Reviewing a minibinder against 3-dehydroquinate dehydratase

A phenylalanine in a surface loop is the landmark of this site on 3-dehydroquinate dehydratase from Candidatus Pelagibacterales. Beside it lie a strand edge and a helix bearing both hydrophobic and charged side chains. The binder, a 90-residue miniprotein, meets this surface with a β-sheet and its loops.

Target sequence: MKKIILIDGPNLNLLGKREPEIYGFETLDDIHKLVKSHINEKKYDIETSFFQSNSEGEIVDCIQSSSQTSDGLIINAAGFSHTSVALLDALLAIQIPKIEIHLTNLFKREDFRHHSFISKGVNGVICGFGANSYLLAVDGINKLI

Starting binder: GKTYTGKLKKQAGKNKDFFVAPNSLMVVSMNEDGSSFDDDDSKKKRVQMLILNADDSIDVDAYIIDGDTMTDADGSYDEDTDELTITDKS

Predicted starting complex, target first:
Amino acid sequence: MKKIILIDGPNLNLLGKREPEIYGFETLDDIHKLVKSHINEKKYDIETSFFQSNSEGEIVDCIQSSSQTSDGLIINAAGFSHTSVALLDALLAIQIPKIEIHLTNLFKREDFRHHSFISKGVNGVICGFGANSYLLAVDGINKLI
Amino acid sequence: GKTYTGKLKKQAGKNKDFFVAPNSLMVVSMNEDGSSFDDDDSKKKRVQMLILNADDSIDVDAYIIDGDTMTDADGSYDEDTDELTITDKS
Repeated sequence: MKKIILIDGPNLNLLGKREPEIYGFETLDDIHKLVKSHINEKKYDIETSFFQSNSEGEIVDCIQSSSQTSDGLIINAAGFSHTSVALLDALLAIQIPKIEIHLTNLFKREDFRHHSFISKGVNGVICGFGANSYLLAVDGINKLI
Repeated sequence: GKTYTGKLKKQAGKNKDFFVAPNSLMVVSMNEDGSSFDDDDSKKKRVQMLILNADDSIDVDAYIIDGDTMTDADGSYDEDTDELTITDKS
């Protein structure tokens, strides 16, 4: 049994109510249920844990501990992808496989979202597929671990 | 099912340079009609996930995304021609 941690950054606790024309109507809980259903359907030997925080420091701590508790990491850092050297440095400090995800196609949004600081600390980036970005990341991380 | 073949778009001689290191992944997508990917839900999307393994081989998973629905497709990558092939199972 491999362990995968899925980390969701700031404001993702508001999914399903905020800006549904941009982010869709699915809550974070809905997405987590889709992830578990997908793992079961694919018959992956994966156990998931989920962590969401609006605090940069809590996400840093979670990333650091994940190398001892998990075999792979999937992160939607939300706005911190575009601002946080601290998250980048935390990702670089651990050696497990890592995938960055986004719900939207970042390159069609504001210019400040076109650059991800944390992308240098991960094995790949998946964006622009809504909730399916999470499912694609599960398939990807399964092959990397 | 319908088969579609396309080439990886090279940038400055970067065949396998699309990957930053072994054990990394890349996603390639386009609309079913061959036009460039966008997030317009009215178009089906052909999606391929490529993984560069430690031995320099490339694994391919393929998908059809139709609105919110994602289903598996058959996909391959030909290293000699840089061609990606996807066959939808519908």

All structures here are computed, and every gain or loss in binding is a model's estimate rather than a measurement. Changes are always made in the binder, and each round is compared with the working design, the best one so far.

The first round makes V47I in strand 3, where the valine rests against that phenylalanine, target F129. Following V47I, predicted binding to the target is reduced. The isoleucine keeps F129 and reaches target L136, but binder S29 loses its hold on F129. The extra methyl group may disturb how neighboring side chains fit around the ring. The starting binder remains the working design.

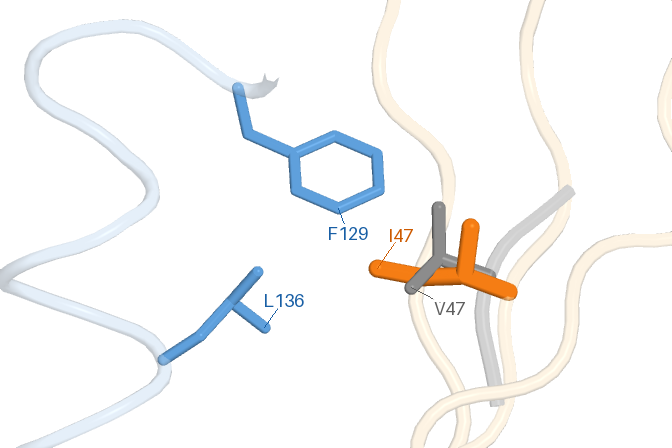
V47I beside target F129 and L136, with the old side chain gray, the new one orange and target residues blue. These views use one predicted model apiece and draw its polar contacts as dashes; the text follows the consensus of the predictions, so the two can differ.

Round 2 combines V20D/N23Y/D72E. Loop residue V20 has no lasting contact, N23 in strand 2 makes a backbone hydrogen bond to target N123, and D72 in strand 5 forms a salt bridge with target K42. The model suggests that the set leaves affinity far lower than before, and it cannot place the binder reliably. Glutamate keeps the charge, so the bulky tyrosine or the new loop charge may be more suspect, but none is tested alone.

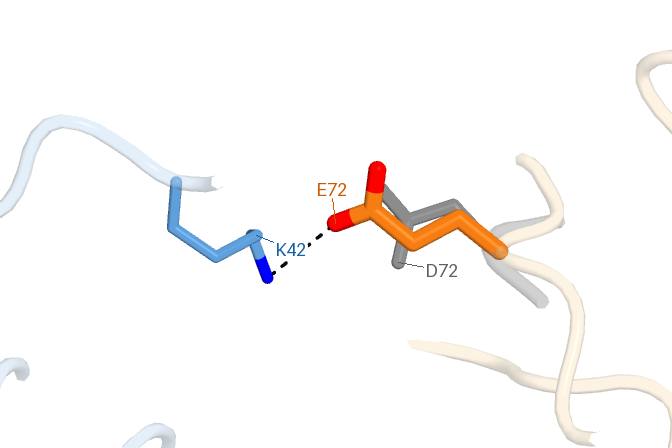
D72E near target K42.

Round 3 makes N53A, at a strand 3 position with no steady contact with the target. The expected effect is that binding gets much weaker, with no dependable docking. The contacts do not explain this. The asparagine may help hold the binder's own shape.

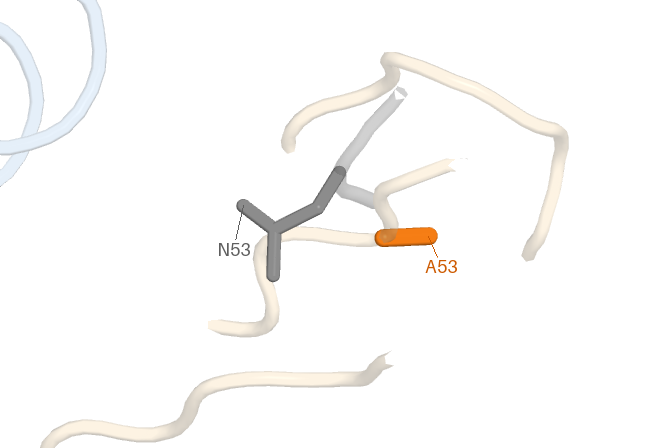
N53A, overlaid on the earlier design's pose, with no target residue close enough to draw.

Round 4 tries M49H/V60Y/I65L. M49 in strand 3 lies across L136, D139 and G140 of the target helix. In strand 4, V60 grazes target K143 and I65 leans on F129. Following these changes, predicted binding is sharply reduced and the binder's position becomes uncertain. A rigid, polar histidine plausibly fits the helix less well than flexible methionine, though the other changes may contribute.

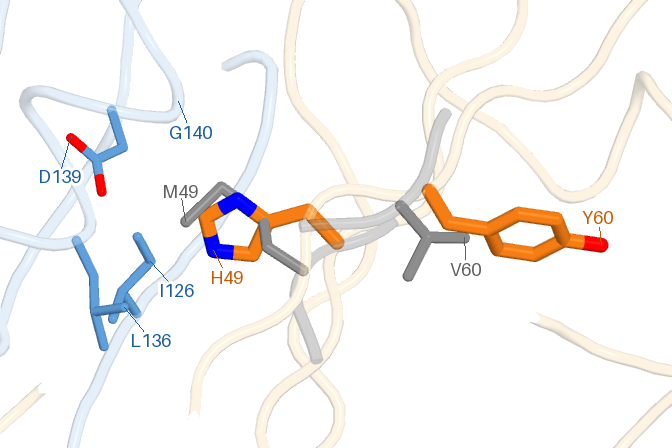
M49H and V60Y, overlaid on the earlier pose, with target I126, L136, D139 and G140.

Round 5 makes L25H/F37I/D61Y. L25 in strand 2 covers target I99, G124 and I126, and its backbone pairs with that of N123. Loop residue F37 touches target G128 and F129, while D61 in strand 4 forms a salt bridge with K143. The model suggests that affinity ends up far lower, and it offers no trustworthy complex. Putting a polar ring on a hydrophobic patch while removing a charge pair could explain the loss.

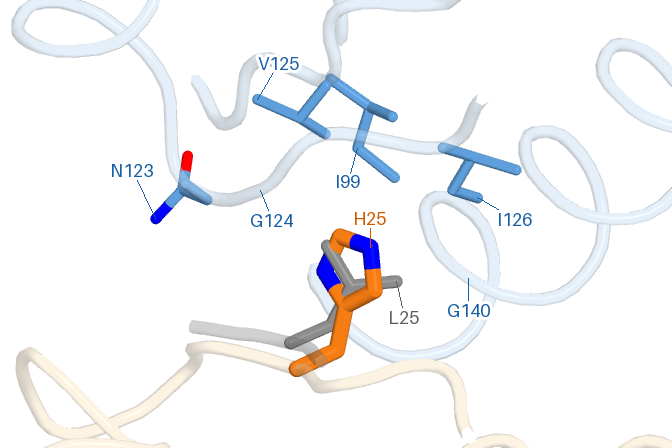
L25H among target I99, N123, G124, V125, I126 and G140.

Round 6 is N23F/V47T/I65L, altering the residue bonded to target N123 and two that flank F129. The predicted effect is much weaker binding, and no settled arrangement emerges. Threonine brings a hydroxyl to a nonpolar contact, and leucine favors a strand less than isoleucine does. Either could matter, as could the large ring at position 23.

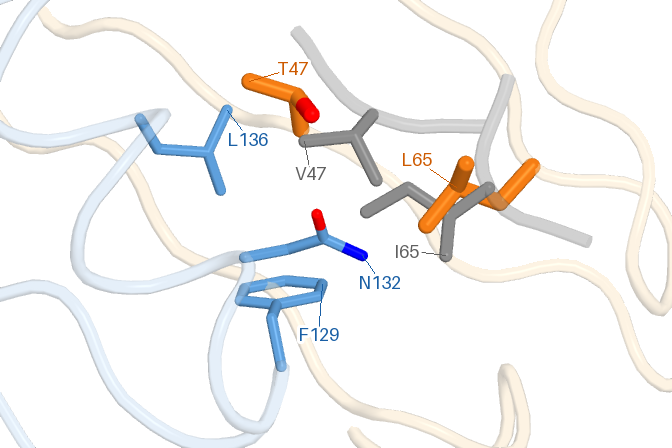
I65L and V47T, overlaid on the earlier pose, with target F129, N132 and L136.

Round 7 brings Y63M/D68L/M70T. Y63 in strand 4 lies against target L136 and D139 and hydrogen bonds to the latter. Loop residue D68 has a backbone hydrogen bond to target N132, and M70 in strand 5 spans N132, L135 and L136. Following these changes, computed binding is greatly reduced, with the docking left in doubt. Losing the tyrosine hydroxyl and the reach of M70 probably strips away much of the grip on the helix.

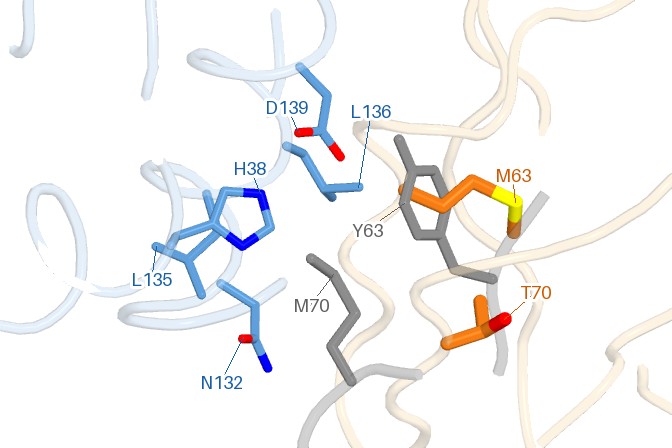
M70T and Y63M, overlaid on the earlier pose, with target H38, N132, L135, L136 and D139.

Round 8 makes S24A/D61Y/I65Y. S24 in strand 2 only brushes target N123 and L144, D61 pairs with K143, and I65 touches F129. The model suggests that this leaves affinity lower than before. Y61 lies against target D139 and K143, binder D59 takes over the salt bridge, and Y65 keeps F129. However, binder S29 loses F129, Y63 loses its packing against D139, and M70 shifts from L135 toward F129. The added rings seem to displace existing contacts.

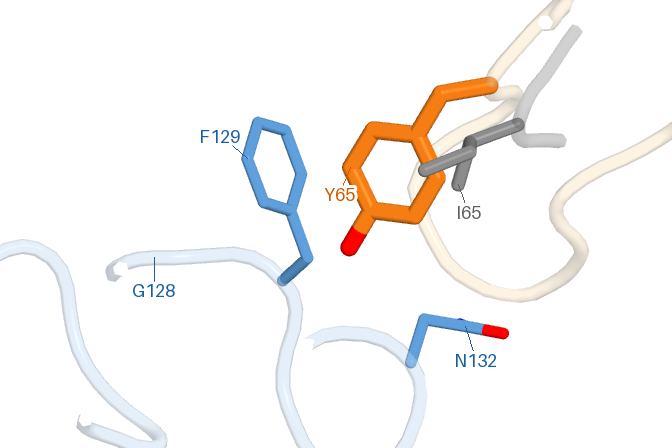
I65Y beside target G128, F129 and N132.

Round 9, N23R/S24A/L25R, rewrites the stretch of strand 2 that bonds to target N123 and covers I99, G124 and I126. The expected effect is that binding gets far weaker, and the model finds no convincing placement. Arginine at 25 would bury a charge on a hydrophobic patch, and both arginines may be repelled by nearby target K143.

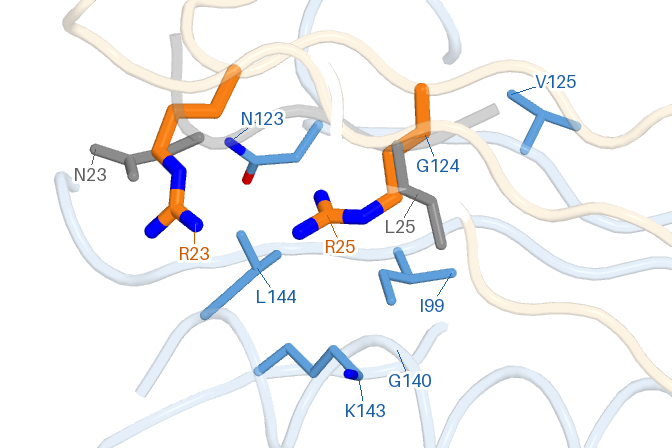
L25R and N23R with target I99, N123, G124, V125, G140, K143 and L144.

Round 10 tries S24V/F37V/D61Q, replacing a light touch on target N123 and L144, the ring against G128 and F129, and the acid paired with K143. Following these changes, predicted binding is reduced. V24 still skims N123, V37 has no steady contact, and Q61 touches K143 without a salt bridge. Binder N23 also loses its hydrogen bond, L25 loses G124, and V27 loses F129. A shorter side chain and a missing charge may together loosen the sheet's fit.

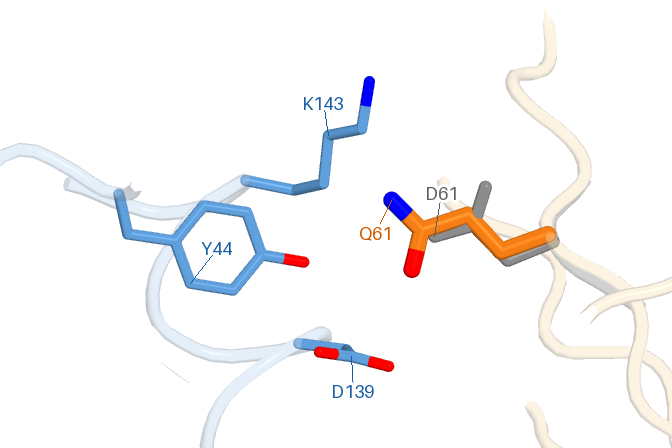
D61Q near target Y44, D139 and K143.

Round 11 makes L25G/D39I/M70S. L25 covers the target's strand edge, loop residue D39 touches target N105, and M70 spans N132, L135 and L136. The model suggests that affinity falls far below the working design's, with no reliable bound structure. Glycine and serine remove hydrophobic bulk from separate parts of the interface, and glycine may also destabilize strand 2.

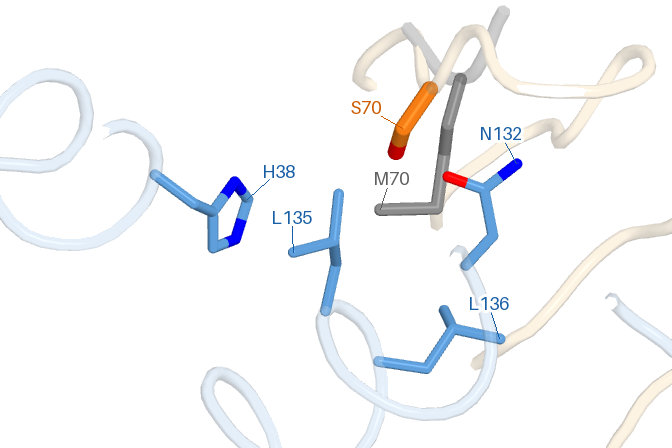
M70S, overlaid on the earlier pose, with target H38, N132, L135 and L136.

Round 12 makes D80A in a loop that has no regular contact with the target. The predicted effect is that binding gets neither stronger nor weaker. The alanine also stays clear of the target, which presumably explains the indifference. The change is not kept.

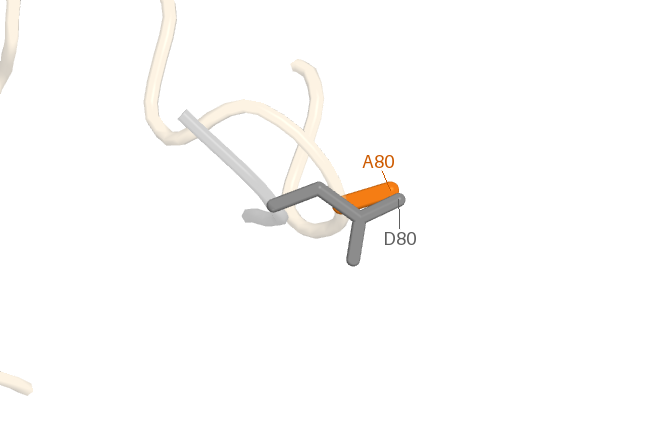
D80A, with no target residue close enough to draw.

Round 13 makes F37K alone, replacing the ring that meets target G128 and F129. Following F37K, predicted binding is reduced. The lysine finds no steady partner, binder S29 loses F129, and D68 loses its bond to N132. Together with the valine result, this suggests that the aromatic ring helps seat the loop in this design. The working design is still the starting binder.

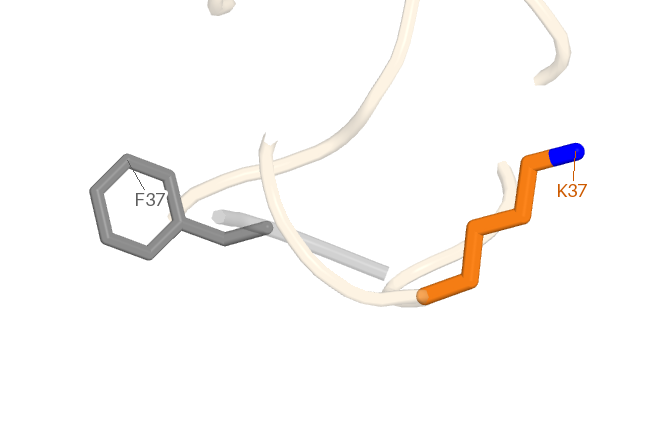
F37K, with the old binder overlaid on the new pose and no target residue close enough to draw.

Round 14 combines K9D/S36D/R46L, two loop positions and one in strand 3, none in steady contact with the target. The model suggests that this leaves affinity higher than before. The new residues make no lasting contacts either, and the only addition is an unfavorable-looking approach of binder D72 to target D139. The contacts do not account for the gain, though a more negative binder may suit the lysines around the site. All three changes enter the working design.

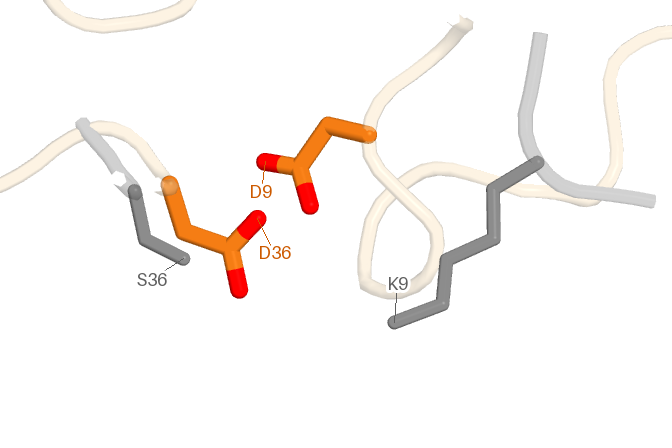
K9D and S36D, with the old binder overlaid on the new pose and no target residue close enough to draw.

Round 15 returns to V47I, where the valine now touches both target F129 and L136. The expected effect is that binding gets stronger. Isoleucine keeps both contacts. Binder D36 and D38 gain salt bridges to target K108 and D38 hydrogen bonds to N105, while I65 loses F129 and D68 loses its bond to N132. The contrast with round 1 suggests that the larger side chain's value depends on its surroundings, which now include D36. V47I is carried forward.

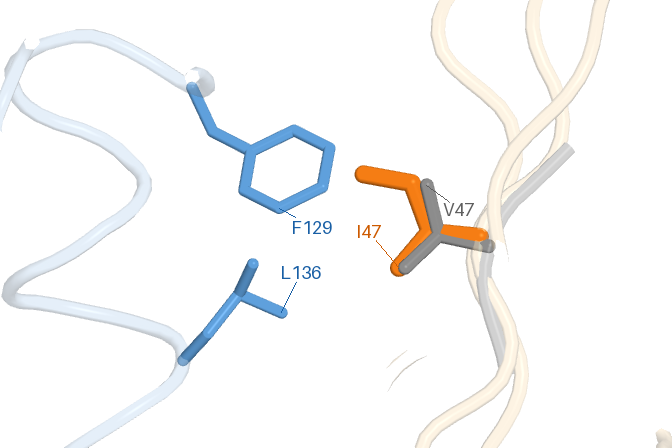
V47I beside target F129 and L136.

Round 16 makes K10D/K14Y/Q48M. Loop residue K14 just grazes target F107, while K10 in a loop and Q48 in strand 3 have no steady contact. Following these changes, predicted binding is enhanced. None of the new side chains holds the target. Instead, binder K45 gains F129 and I65 gains F129 and N132, while F37 leaves F129 and D38 loses its bond to N105 and its packing against K108. The benefit looks indirect, perhaps through charge or the binder's own packing, and all three are kept.

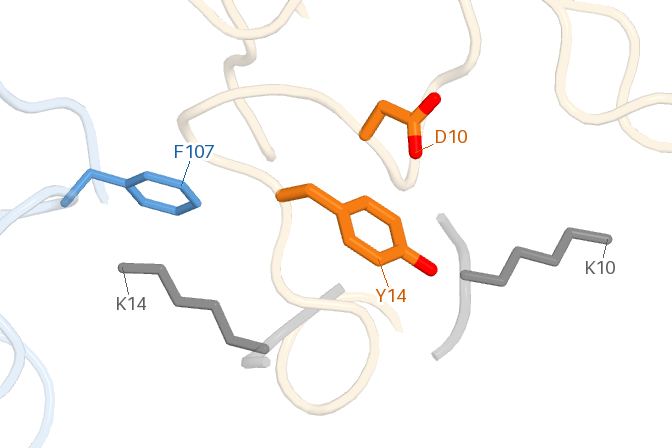
K14Y and K10D, with the old binder overlaid on the new pose, near target F107.

Round 17 tries A12Y/D38H/M49I. In the loops, A12 has no steady contact and D38 lightly touches target K108, while M49 lies across L136, D139 and G140. The model suggests that affinity ends up lower than before. Y12 gains a hydrogen bond to target N105 and H38 skims N105 and K108, but I49 retains only L136 and binder K45 loses F129. Branched isoleucine apparently lacks methionine's reach along the helix, and losing an acid near K108 may add to the cost.

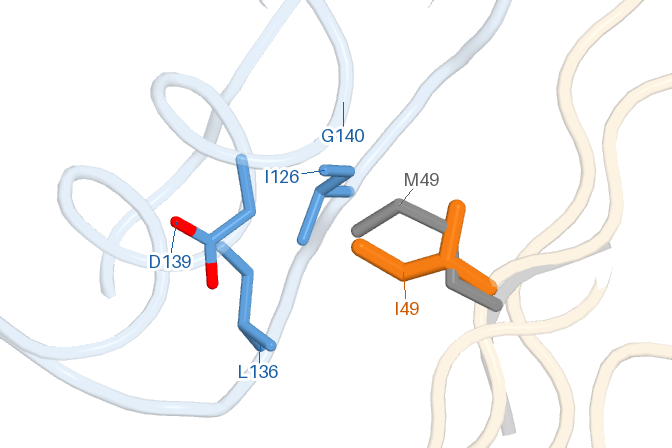
M49I with target I126, L136, D139 and G140.

Round 18 makes L25M/V27S/I51T. L25 now pairs with the backbone of target N123 and touches G124, I126 and G140. V27 in strand 2 meets I126 and F129, and I51 in strand 3 meets K143 and L144. The predicted effect is that binding gets much weaker. M25 and S27 add backbone bonds to target V125, and S27 bonds to the backbone of C127. Yet M25 leaves G124 and I126 for L144, T51 loses L144, binder I47 and M49 lose L136, and N23 loses its bond to N123. The extra hydrogen bonds appear not to repay the lost hydrophobic packing.

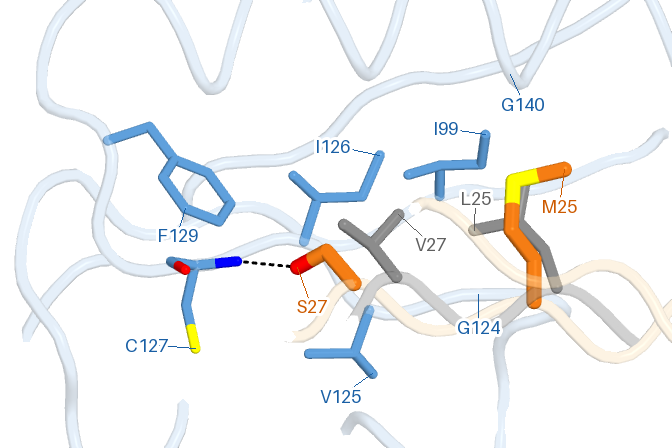
L25M and V27S with target I99, G124, V125, I126, C127, F129 and G140.

The best design is the one from round 16, carrying K9D/K10D/K14Y/S36D/R46L/V47I/Q48M. It is predicted to bind far better than the starting binder, and its interface is modelled with confidence.

Final binder: GKTYTGKLDDQAGYNKDFFVAPNSLMVVSMNEDGSDFDDDDSKKKLIMMLILNADDSIDVDAYIIDGDTMTDADGSYDEDTDELTITDKS

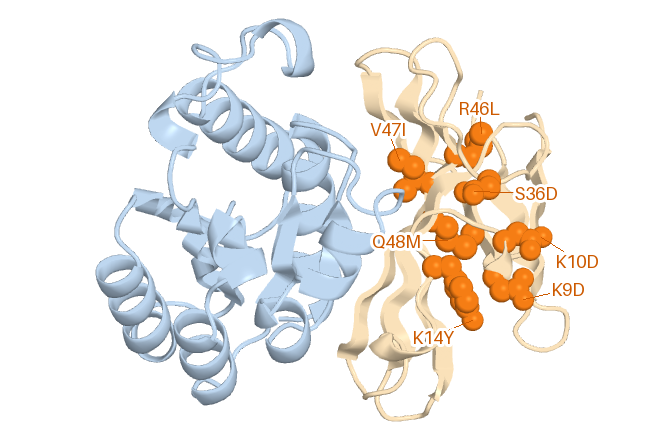
The final complex, with the target pale blue, the binder pale orange and side chains that differ from the start as orange spheres.

The predictions favor a sheet that brings mostly hydrophobic side chains to target I126, F129 and L136. Binder L25 and V27 cover the strand edge, with backbone bonds from N23 and L25 to target N123. Aliphatic I47 and I65 flank F129, helped by S29 and K45. Long, flexible methionines at 49 and 70 lie along the helix, with I51 reaching L144. At the polar rim, the favored design has a tyrosine at 63 bonding to target D139, and acids at 61 and 72 facing K143 and K42. It also keeps F37, whose backbone now bonds to target K108, and N53, whose role is unexplained.

The predictions disfavor replacing F37 or N53, and sets of changes that put small, polar or charged residues in the hydrophobic center or add rings at 61 and 65. They favor sets that make the binder more negative outside that center. Most of these preferences come from combined changes, so they are firmer for regions than for single residues, and even a conservative change such as V47I can go either way depending on the rest of the binder.